Interface substitutions in a nanobody designed against a bacterial rhodanese

The target is a rhodanese from a Chromatiales bacterium, possibly one domain of a longer protein. The site comprises a helix near its N-terminus, the loop that follows, and neighbouring helix and loop residues.

Target sequence: MKLKLGSKELVARAEREIETLTPGEVNERIGKEDVLLIDVRDYRELKKEGKIAGSINVPRGLLEFWIDPDSPYYKDFFDQAEEIIFHCALGLRSALAAQTVRKMGFENVSHMGGGFSQWVEDIGQVESVEK

Starting nanobody (VHH) sequence: DVQLVESGGGSVQAGGSLRLSCAASGRTSDLKVLAWFRQAPGKEREFVVAIWLKIDITSYADSVKGRFTISVDNAKDTVYLQMNSLKPEDTAVYYCAASDQYGLLESSFQYWGLGTQVTVSS

Predicted starting complex, target first:
């Protein structure tokens, strides 16, 4: 199978459109009211690796349905969001998530470059997830 | 800090080729992204191409895809931009840019060269 546009190019195009924050910049923002830090990893990744304190897990495949107020699957923790920051393991899925949500009309969106992996290196705060 | 010095600019007829070089010096081992931007007279600076060094992702602006090629010589800390099939619309100052952080917005880049002029005559 030959694709016209591969996943690497999709991520790069997303990064040309959306803001990419460092883990340090994210760490400075997540203590503020109305900032939502969203983890788009699969829940099994959180169980294995832990999570960033205060982050909310919204798996990538469910995001568009959970964020849409007109969807029957809407999650009301989005009600208060004035800024949304996405992250995943390496910063690839989250770039796509941020681009998608921006296309849906939420402008104040960014993602964390390097993902959870870079967060562990730079910040090191990790919260265990109960099984 | 990182310093970037571009070279290889000049004047060429439409359909011609040029190869730009960008020599990097200083703390280059932490760099994650290298890019070329360009600015035509009276226009905003625009993205041309970028390469993510550690995960081998390259992305070209649609206007240059298939005509321009970025490459990196790690031994010389030098990035190249091979520009083929040049058009008058490619006339601009070309800037080398680099960052030790991810992100491809112009504002994401920490280090900038002074630029090299490329002029393409019709």
């Amino acid at each position: 199978m030959k694709l016209k546009l591969g996943s690497k190019e999709l991520v790069a195009r997303a990064e040309r459109e959306i803001e990419t924050l460092t883990p340090g910049e994210v760490n400075e923002r997540i203590g503020k009211e109305d900032v939502l830090l969203i983890d788009v990893r699969d829940y099994r990744e959180l169980k294995k690796e832990g999570k960033i304190a205060g982050s909310i897990n919204v798996p990538r495949g469910l995001l568009e349905f959970w964020i849409d107020p007109d969807s029957p699957y809407y999650k009301d923790f989005f009600d208060q969001a004035e800024e949304i920051i996405f992250h995943c393991a390496l910063g690839l899925r989250s770039a796509l998530a941020a681009q998608t949500v921006r296309k849906m009309g939420f402008e104040n969106v960014s993602h964390m470059g390097g993902g959870f992996s870079q967060w562990v290196e730079d910040i090191g705060q990790v919260e265990s997830v109960e099984k | 800090d990182v310093q970037l010095v571009e070279s290889g600019g000049g004047s060429v007829q439409a359909g011609g080729s040029l190869r730009l070089s960008c020599a990097a010096s200083g703390r280059t081992s932490d760099l994650k992204v290298l890019a070329w931007f360009r600015q035509a007279p009276g226009k905003e600076r625009e993205f041309v191409v970028a390469i993510w060094l550690k995960i081998d992702i390259t992305s070209y602006a649609d206007s240059v895809k298939g005509r321009f090629t970025i490459s990196v010589d790690n031994a010389k800390d030098t990035v190249y931009l091979q520009m083929n099939s040049l058009k008058p619309e490619d006339t601009a100052v070309y800037y080398c840019a680099a960052s030790d952080q991810y992100g491809l917005l112009e504002s994401s880049f920490q280090y900038w060269g002074l630029g090299t002029q490329v002029t393409v005559s019709s």

Numbering is sequential along each chain and follows no antibody scheme. Initially, the binder's CDR2 and framework lie against the helix, while CDR3 reaches the loops. All structures and effects described here are model predictions, untested by experiment. Each trial modifies the baseline, the best design so far, and its substitutions are discarded unless stated otherwise.

1. The substitution p.Leu105Ile alters a CDR3 leucine resting on target Arg16, Glu17, Ile18 and Glu19. Compared with the baseline, the variant shows a loss of predicted affinity. Ile105 retains only Ile18 and Glu19, perhaps because branching nearer the backbone shortens its reach toward the helix.

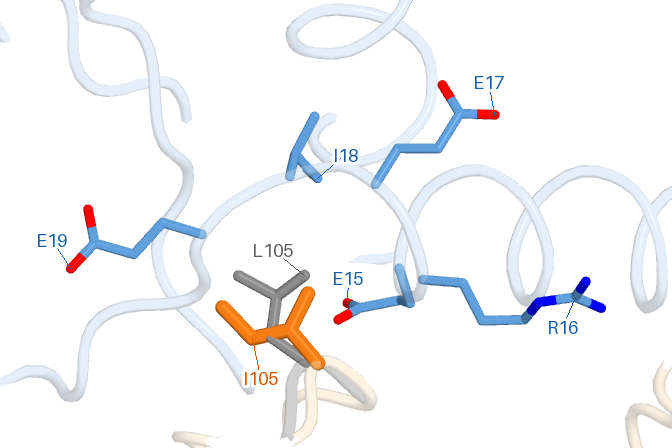
The p.Leu105Ile site, with the old side chain gray, the new one orange and target residues Glu15 to Glu19 blue. Only one of the repeated predictions is pictured each time, with dashes for its possible hydrogen bonds; the text counts only contacts that most of the models share.

2. In p.Ile57Gln/p.Gly103Leu, the original CDR2 isoleucine touches target Lys8, and the CDR3 glycine's backbone hydrogen-bonds to target Glu15. Introducing the pair sharply lowers predicted affinity. No reliable binding arrangement emerges, and the two effects cannot be separated here.

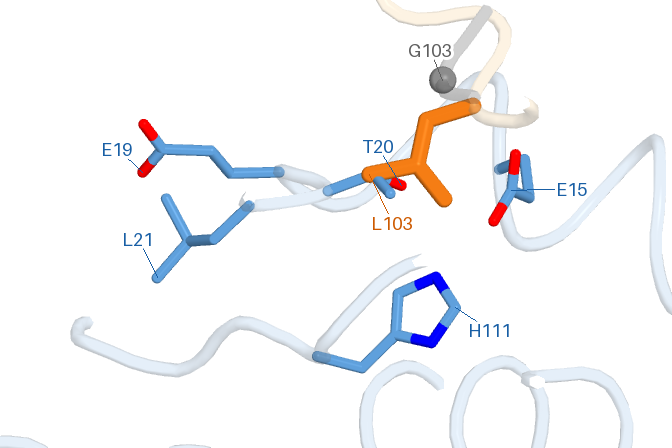
The p.Gly103Leu substitution, superposed on the earlier pose near target Glu15, Thr20 and His111.

3. The pair p.Tyr102Glu/p.Leu105Ile replaces a CDR3 tyrosine lying on target Gly113 and Gly114, and the leucine spanning target Arg16 to Glu19. The binder is expected to hold the target much less firmly, and its position is uncertain. Since p.Leu105Ile alone costs less, exchanging the ring for a carboxylate probably adds to the loss.

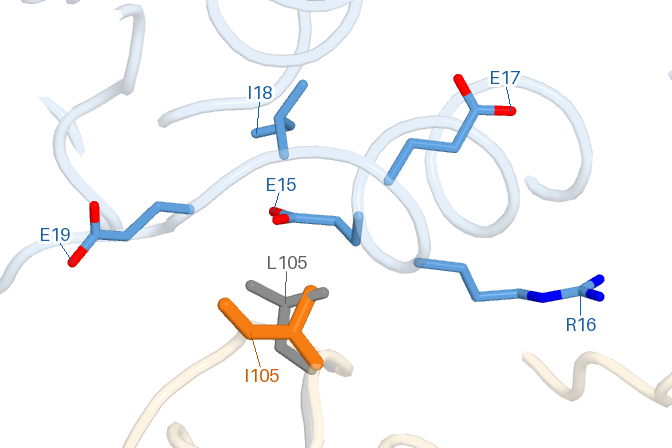
The p.Leu105Ile component beside target Glu15 to Glu19.

4. In p.Leu104Thr, the outgoing CDR3 leucine sits among target Ala12, Glu15 and Arg16. This is likely a major setback for predicted binding. The complex cannot be modelled with confidence; a shorter, polar threonine may cover this helical surface poorly.

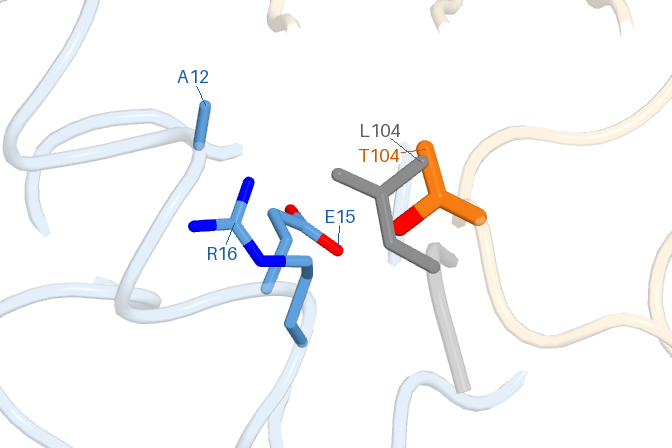
The p.Leu104Thr site with target Ala12, Glu15 and Arg16.

5. The substitution p.Gln101Arg changes a CDR3 glutamine contacting target Thr22. Predicted binding moves upward, and the variant becomes the baseline. Arg101 keeps that contact, hydrogen-bonds to the target's Thr20 backbone and forms a salt bridge with its Glu25. A long side chain ending in a guanidinium group plausibly serves both partners at once.

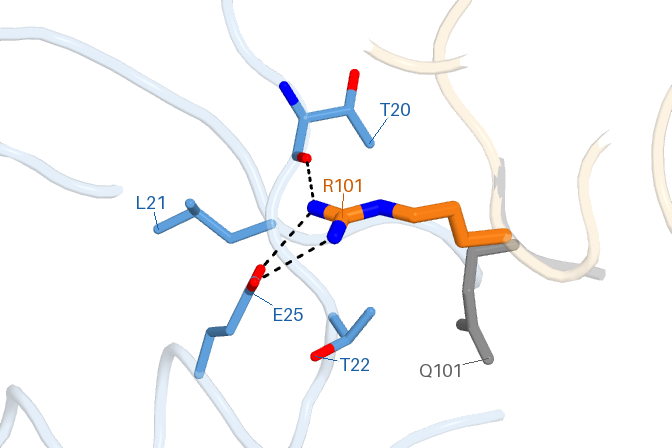
The p.Gln101Arg site with target Thr20, Thr22 and Glu25.

6. Next, p.Arg101Tyr replaces the arginine engaging target Thr20, Thr22 and Glu25. Against the baseline, the variant loses heavily on computed affinity. Tyr101 lies along target Thr20 to Pro23 and against Gly113, to whose backbone it hydrogen-bonds. Elsewhere, binder Tyr60 gains a backbone hydrogen bond to target Arg16, and binder Trp52 leaves target Leu92. The new contacts apparently cannot compensate for arginine's polar interactions.

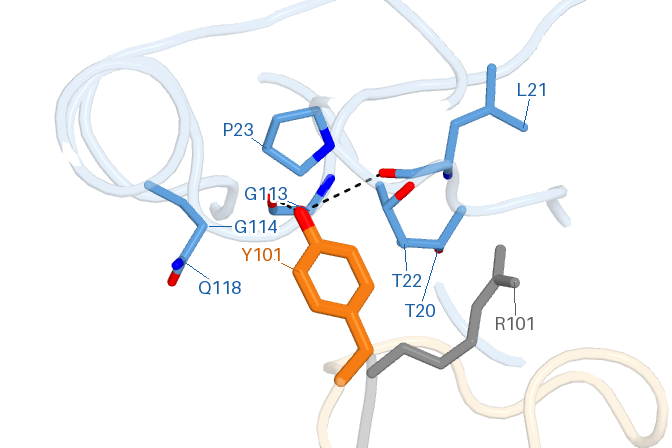
The p.Arg101Tyr site with target Thr20 to Pro23 and Gly113.

7. The substitution p.Ser59Asn alters a CDR2 serine that, in this baseline, hydrogen-bonds to target Glu9. The variant shows a large loss of predicted affinity. Its placement is unresolved, possibly because the larger amide cannot fit where the hydroxyl meets the helix.

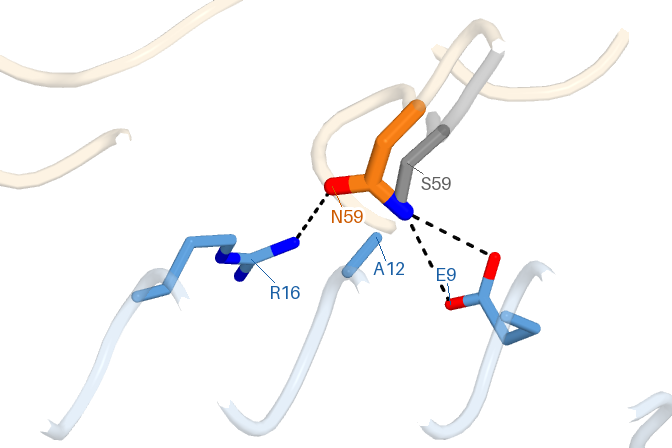
The p.Ser59Asn site with target Glu9, Ala12 and Arg16.

8. The pair p.Ile57Gly/p.Ser59Lys changes the CDR2 residues touching target Lys8 and Glu9, respectively. Introducing both greatly lowers modelled affinity. No dependable structure results; lost packing, a looser backbone or lysine's bulk could each contribute.

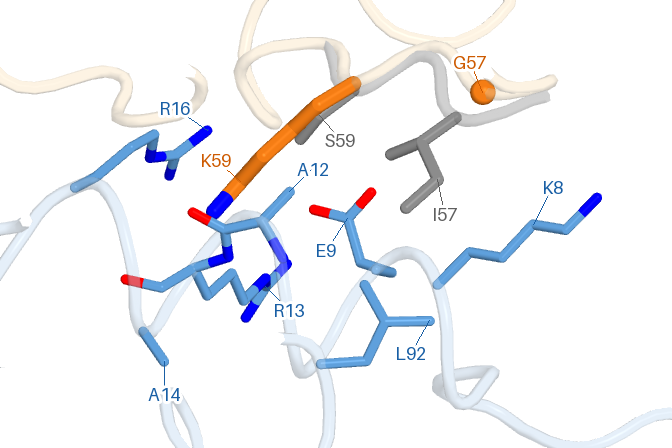
The p.Ile57Gly/p.Ser59Lys variant, superposed on the earlier pose near target Lys8, Glu9 and Arg16.

9. In p.Gly103Ala/p.Leu105Pro, the glycine grazes target Glu15 and Thr20, while the leucine rests on target Arg16 to Ile18. The binder is predicted to hold the target far less firmly. Its contacts cannot be assigned, but either substitution could distort CDR3 by restricting its backbone.

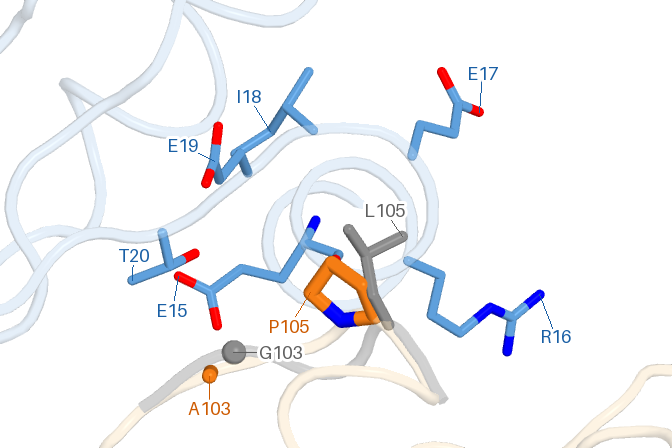
The p.Gly103Ala/p.Leu105Pro variant, superposed on the earlier pose along target Glu15 to Thr20.

10. The substitution p.Gly103Thr changes only the glycine skimming target Glu15 and Thr20. This is likely a severe setback for computed binding. The binder has no convincing placement, suggesting that this position lacks room for a branched side chain.

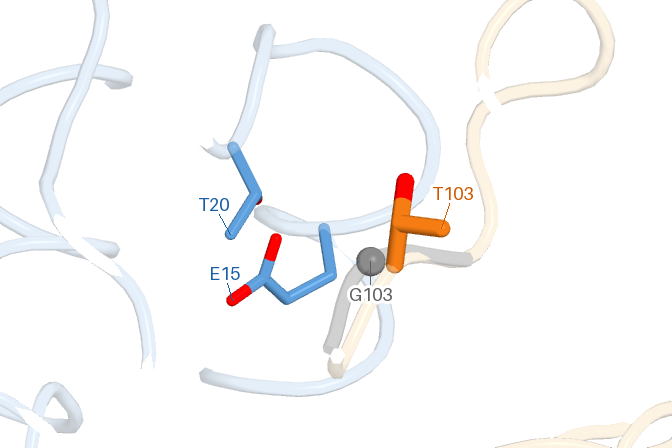
The p.Gly103Thr site with target Glu15 and Thr20.

11. In CDR2, p.Asp56Glu lengthens an acidic residue in marginal contact with target Lys8. Predicted binding moves downward. Glu56 makes no persistent target contact, although so small a change in contacts does not clearly explain the result.

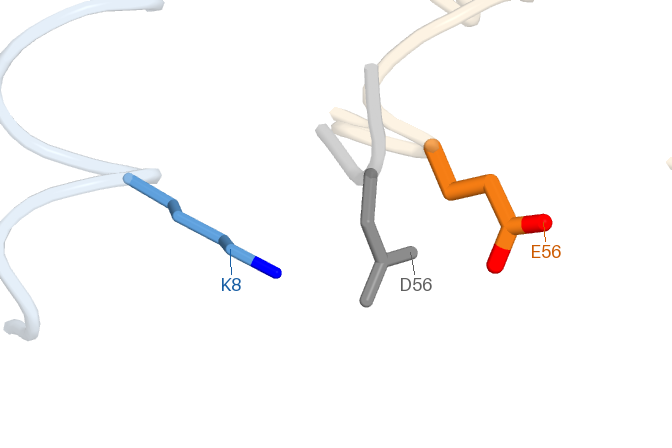
The p.Asp56Glu site with target Lys8.

12. The substitution p.Gly103Ser adds a small polar side chain where glycine brushes target Glu15 and Thr20. Against the baseline, the variant loses substantially on predicted affinity. No well-defined complex emerges. Even serine may be too large, or the loop may need backbone angles that glycine adopts most easily.

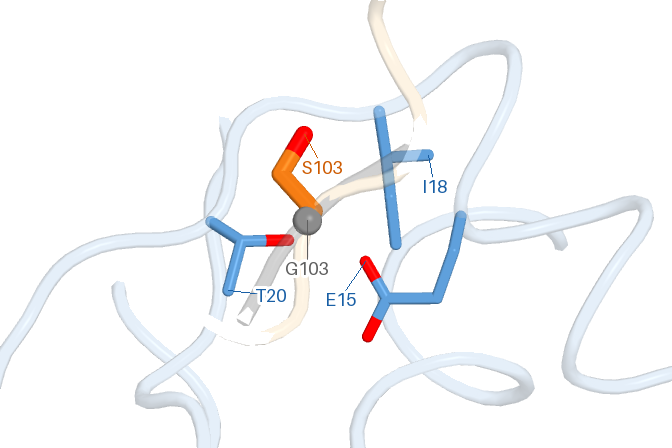
The p.Gly103Ser site with target Glu15, Ile18 and Thr20.

13. In p.Arg101Lys, another cation replaces the arginine contacting target Thr20, Thr22 and Glu25. The variant shows a large loss of computed affinity. Lys101 keeps the Thr22 contact and Glu25 salt bridge but lacks the hydrogen bond to the Thr20 backbone, so charge alone seems insufficient.

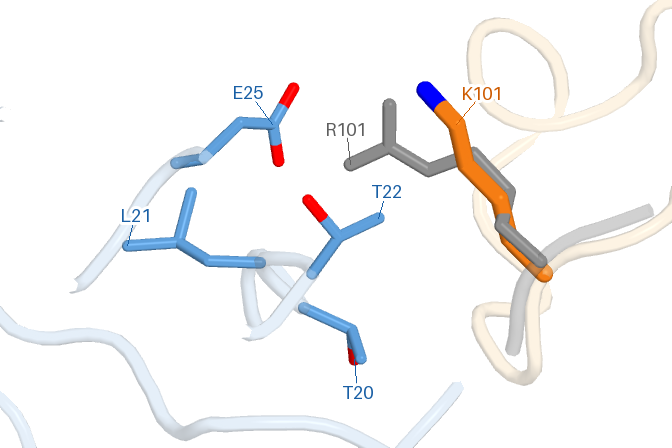
The p.Arg101Lys site with target Thr20, Thr22 and Glu25.

14. The pair p.Ile55Leu/p.Ile57Trp alters two CDR2 isoleucines, the first just reaching target Leu92 and the second resting on target Lys8. Introducing them raises predicted affinity, and both enter the baseline. Leu55 has no stable target contact, whereas Trp57 covers target Lys8, Val11 and Leu92. The broad indole plausibly suits this largely aliphatic patch, though neither substitution is tested alone.

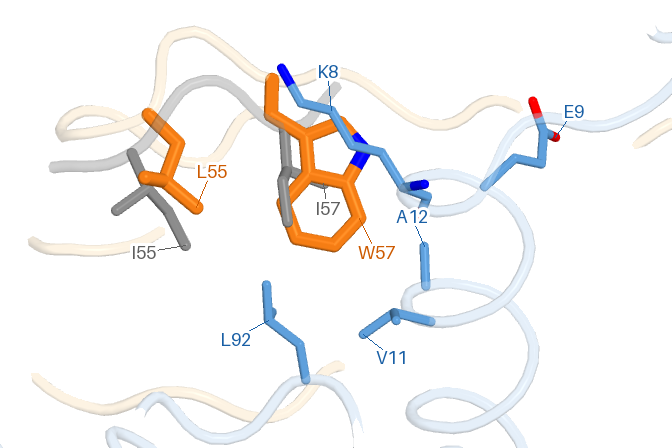
The p.Ile55Leu/p.Ile57Trp sites with target Lys8, Val11 and Leu92.

15. The substitution p.Gly103Leu, now made alone, replaces the glycine lightly touching target Glu15 and Thr20. The binder is expected to hold the target much less firmly. Its orientation is undetermined, as with threonine and serine, again suggesting crowding or backbone strain.

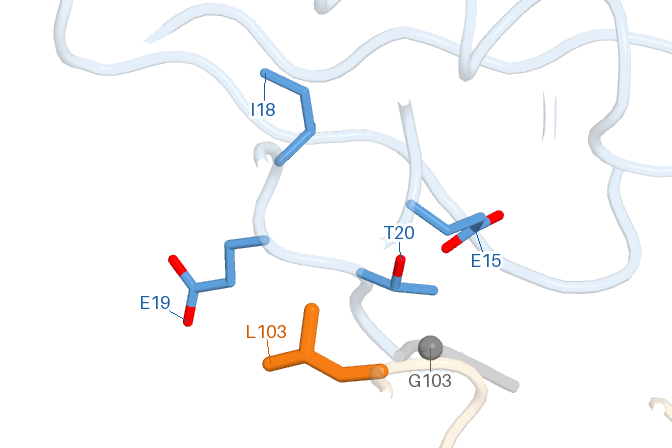
The p.Gly103Leu site with target Glu15 and Ile18 to Thr20.

16. In p.Trp52Leu, the outgoing CDR2 tryptophan lies against target Glu15. This is likely a large improvement in predicted binding, and it joins the baseline. Leu52 contacts target Ala12. Binder Leu55 gains a backbone hydrogen bond to target Lys8 and packing against target Leu92, while binder Trp57 gains a hydrogen bond to target Glu9. The smaller residue may let CDR2 settle more closely onto the helix.

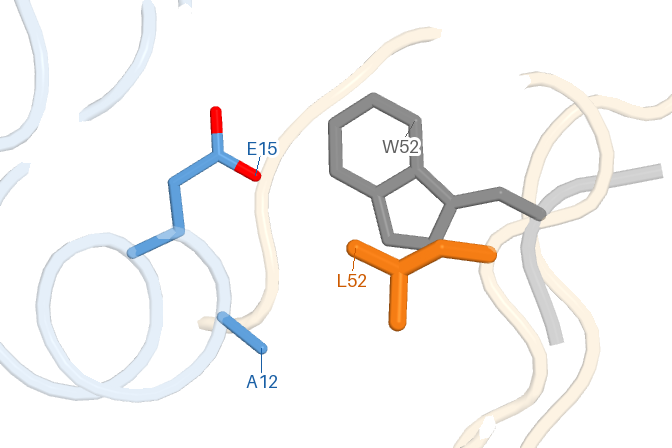
The p.Trp52Leu site with target Ala12 and Glu15.

17. The pair p.Tyr102Arg/p.Gly103Leu replaces the tyrosine on target Gly113 and Gly114 and the glycine bordering target Glu15 and Thr20. Predicted binding moves steeply downward. No trustworthy interface is obtained. Because p.Gly103Leu alone has a similar effect on the previous baseline, the arginine's contribution is unknown.

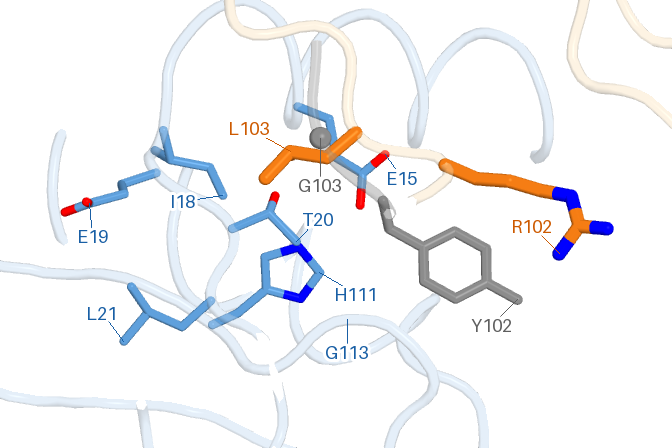
The p.Tyr102Arg/p.Gly103Leu variant, superposed on the earlier pose near target Glu15, Thr20 and Gly113.

18. The substitution p.Tyr102Asn changes only the tyrosine covering target Gly113 and Gly114. Against the baseline, the variant loses heavily on predicted affinity. Asn102 merely grazes target Glu15 and Thr20. Binder Arg101 gains packing against target Thr20, and binder Leu105 a hydrogen bond between its backbone and that of target Glu15. However, binder Leu52 leaves target Ala12, and binder Ser59 loses its hydrogen bond to target Arg16. A flat ring probably suits the backbone exposed at the two glycines.

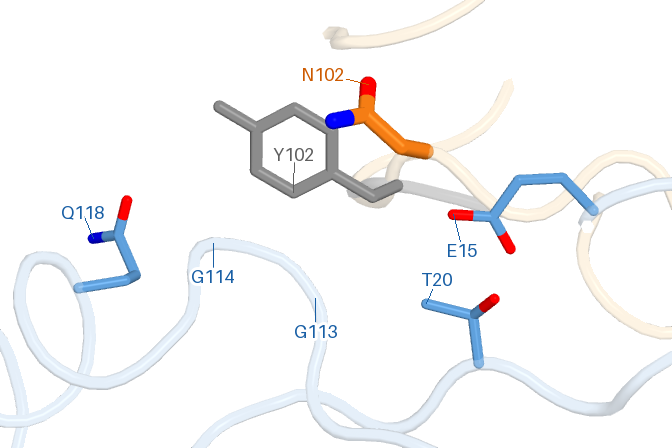
The p.Tyr102Asn site with target Glu15, Thr20, Gly113 and Gly114.

The best design overall carries p.Trp52Leu/p.Ile55Leu/p.Ile57Trp/p.Gln101Arg. Its interface is confidently modelled, and its predicted binding is far better than that of the starting nanobody.

Final sequence: DVQLVESGGGSVQAGGSLRLSCAASGRTSDLKVLAWFRQAPGKEREFVVAILLKLDWTSYADSVKGRFTISVDNAKDTVYLQMNSLKPEDTAVYYCAASDRYGLLESSFQYWGLGTQVTVSS

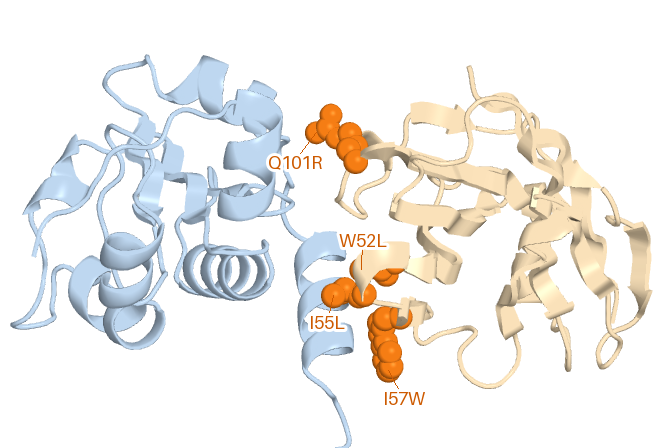
The final complex, with the target pale blue, the binder pale orange and side chains that differ from the start shown as orange spheres.

For this target, the predictions favor a CDR3 that joins the helix to the adjacent loops. Binder position 101 is best served by arginine, which reaches both the target's Thr20 backbone and its Glu25. Position 102 favors tyrosine over the target's glycine pair, and position 103 favors glycine despite its faint contacts. Leucines at 104 and 105 cover the end of the helix and the start of the following loop.

In CDR2, the favored combination is a medium-sized aliphatic Leu52 against target Ala12, Leu55 and the broad Trp57 around target Lys8, and a small Ser59 hydrogen-bonding to target Glu9 and Arg16. In the binder's framework, Phe47 rests on target Arg16 and Asp62 pairs with target Arg13, although neither is varied. The predictions argue against adding a side chain at binder position 103, removing the ring at 102 or enlarging Ser59. They also caution against assuming that conservative exchanges are harmless, since lysine at 101, isoleucine at 105 and glutamate at 56 each reduce computed affinity.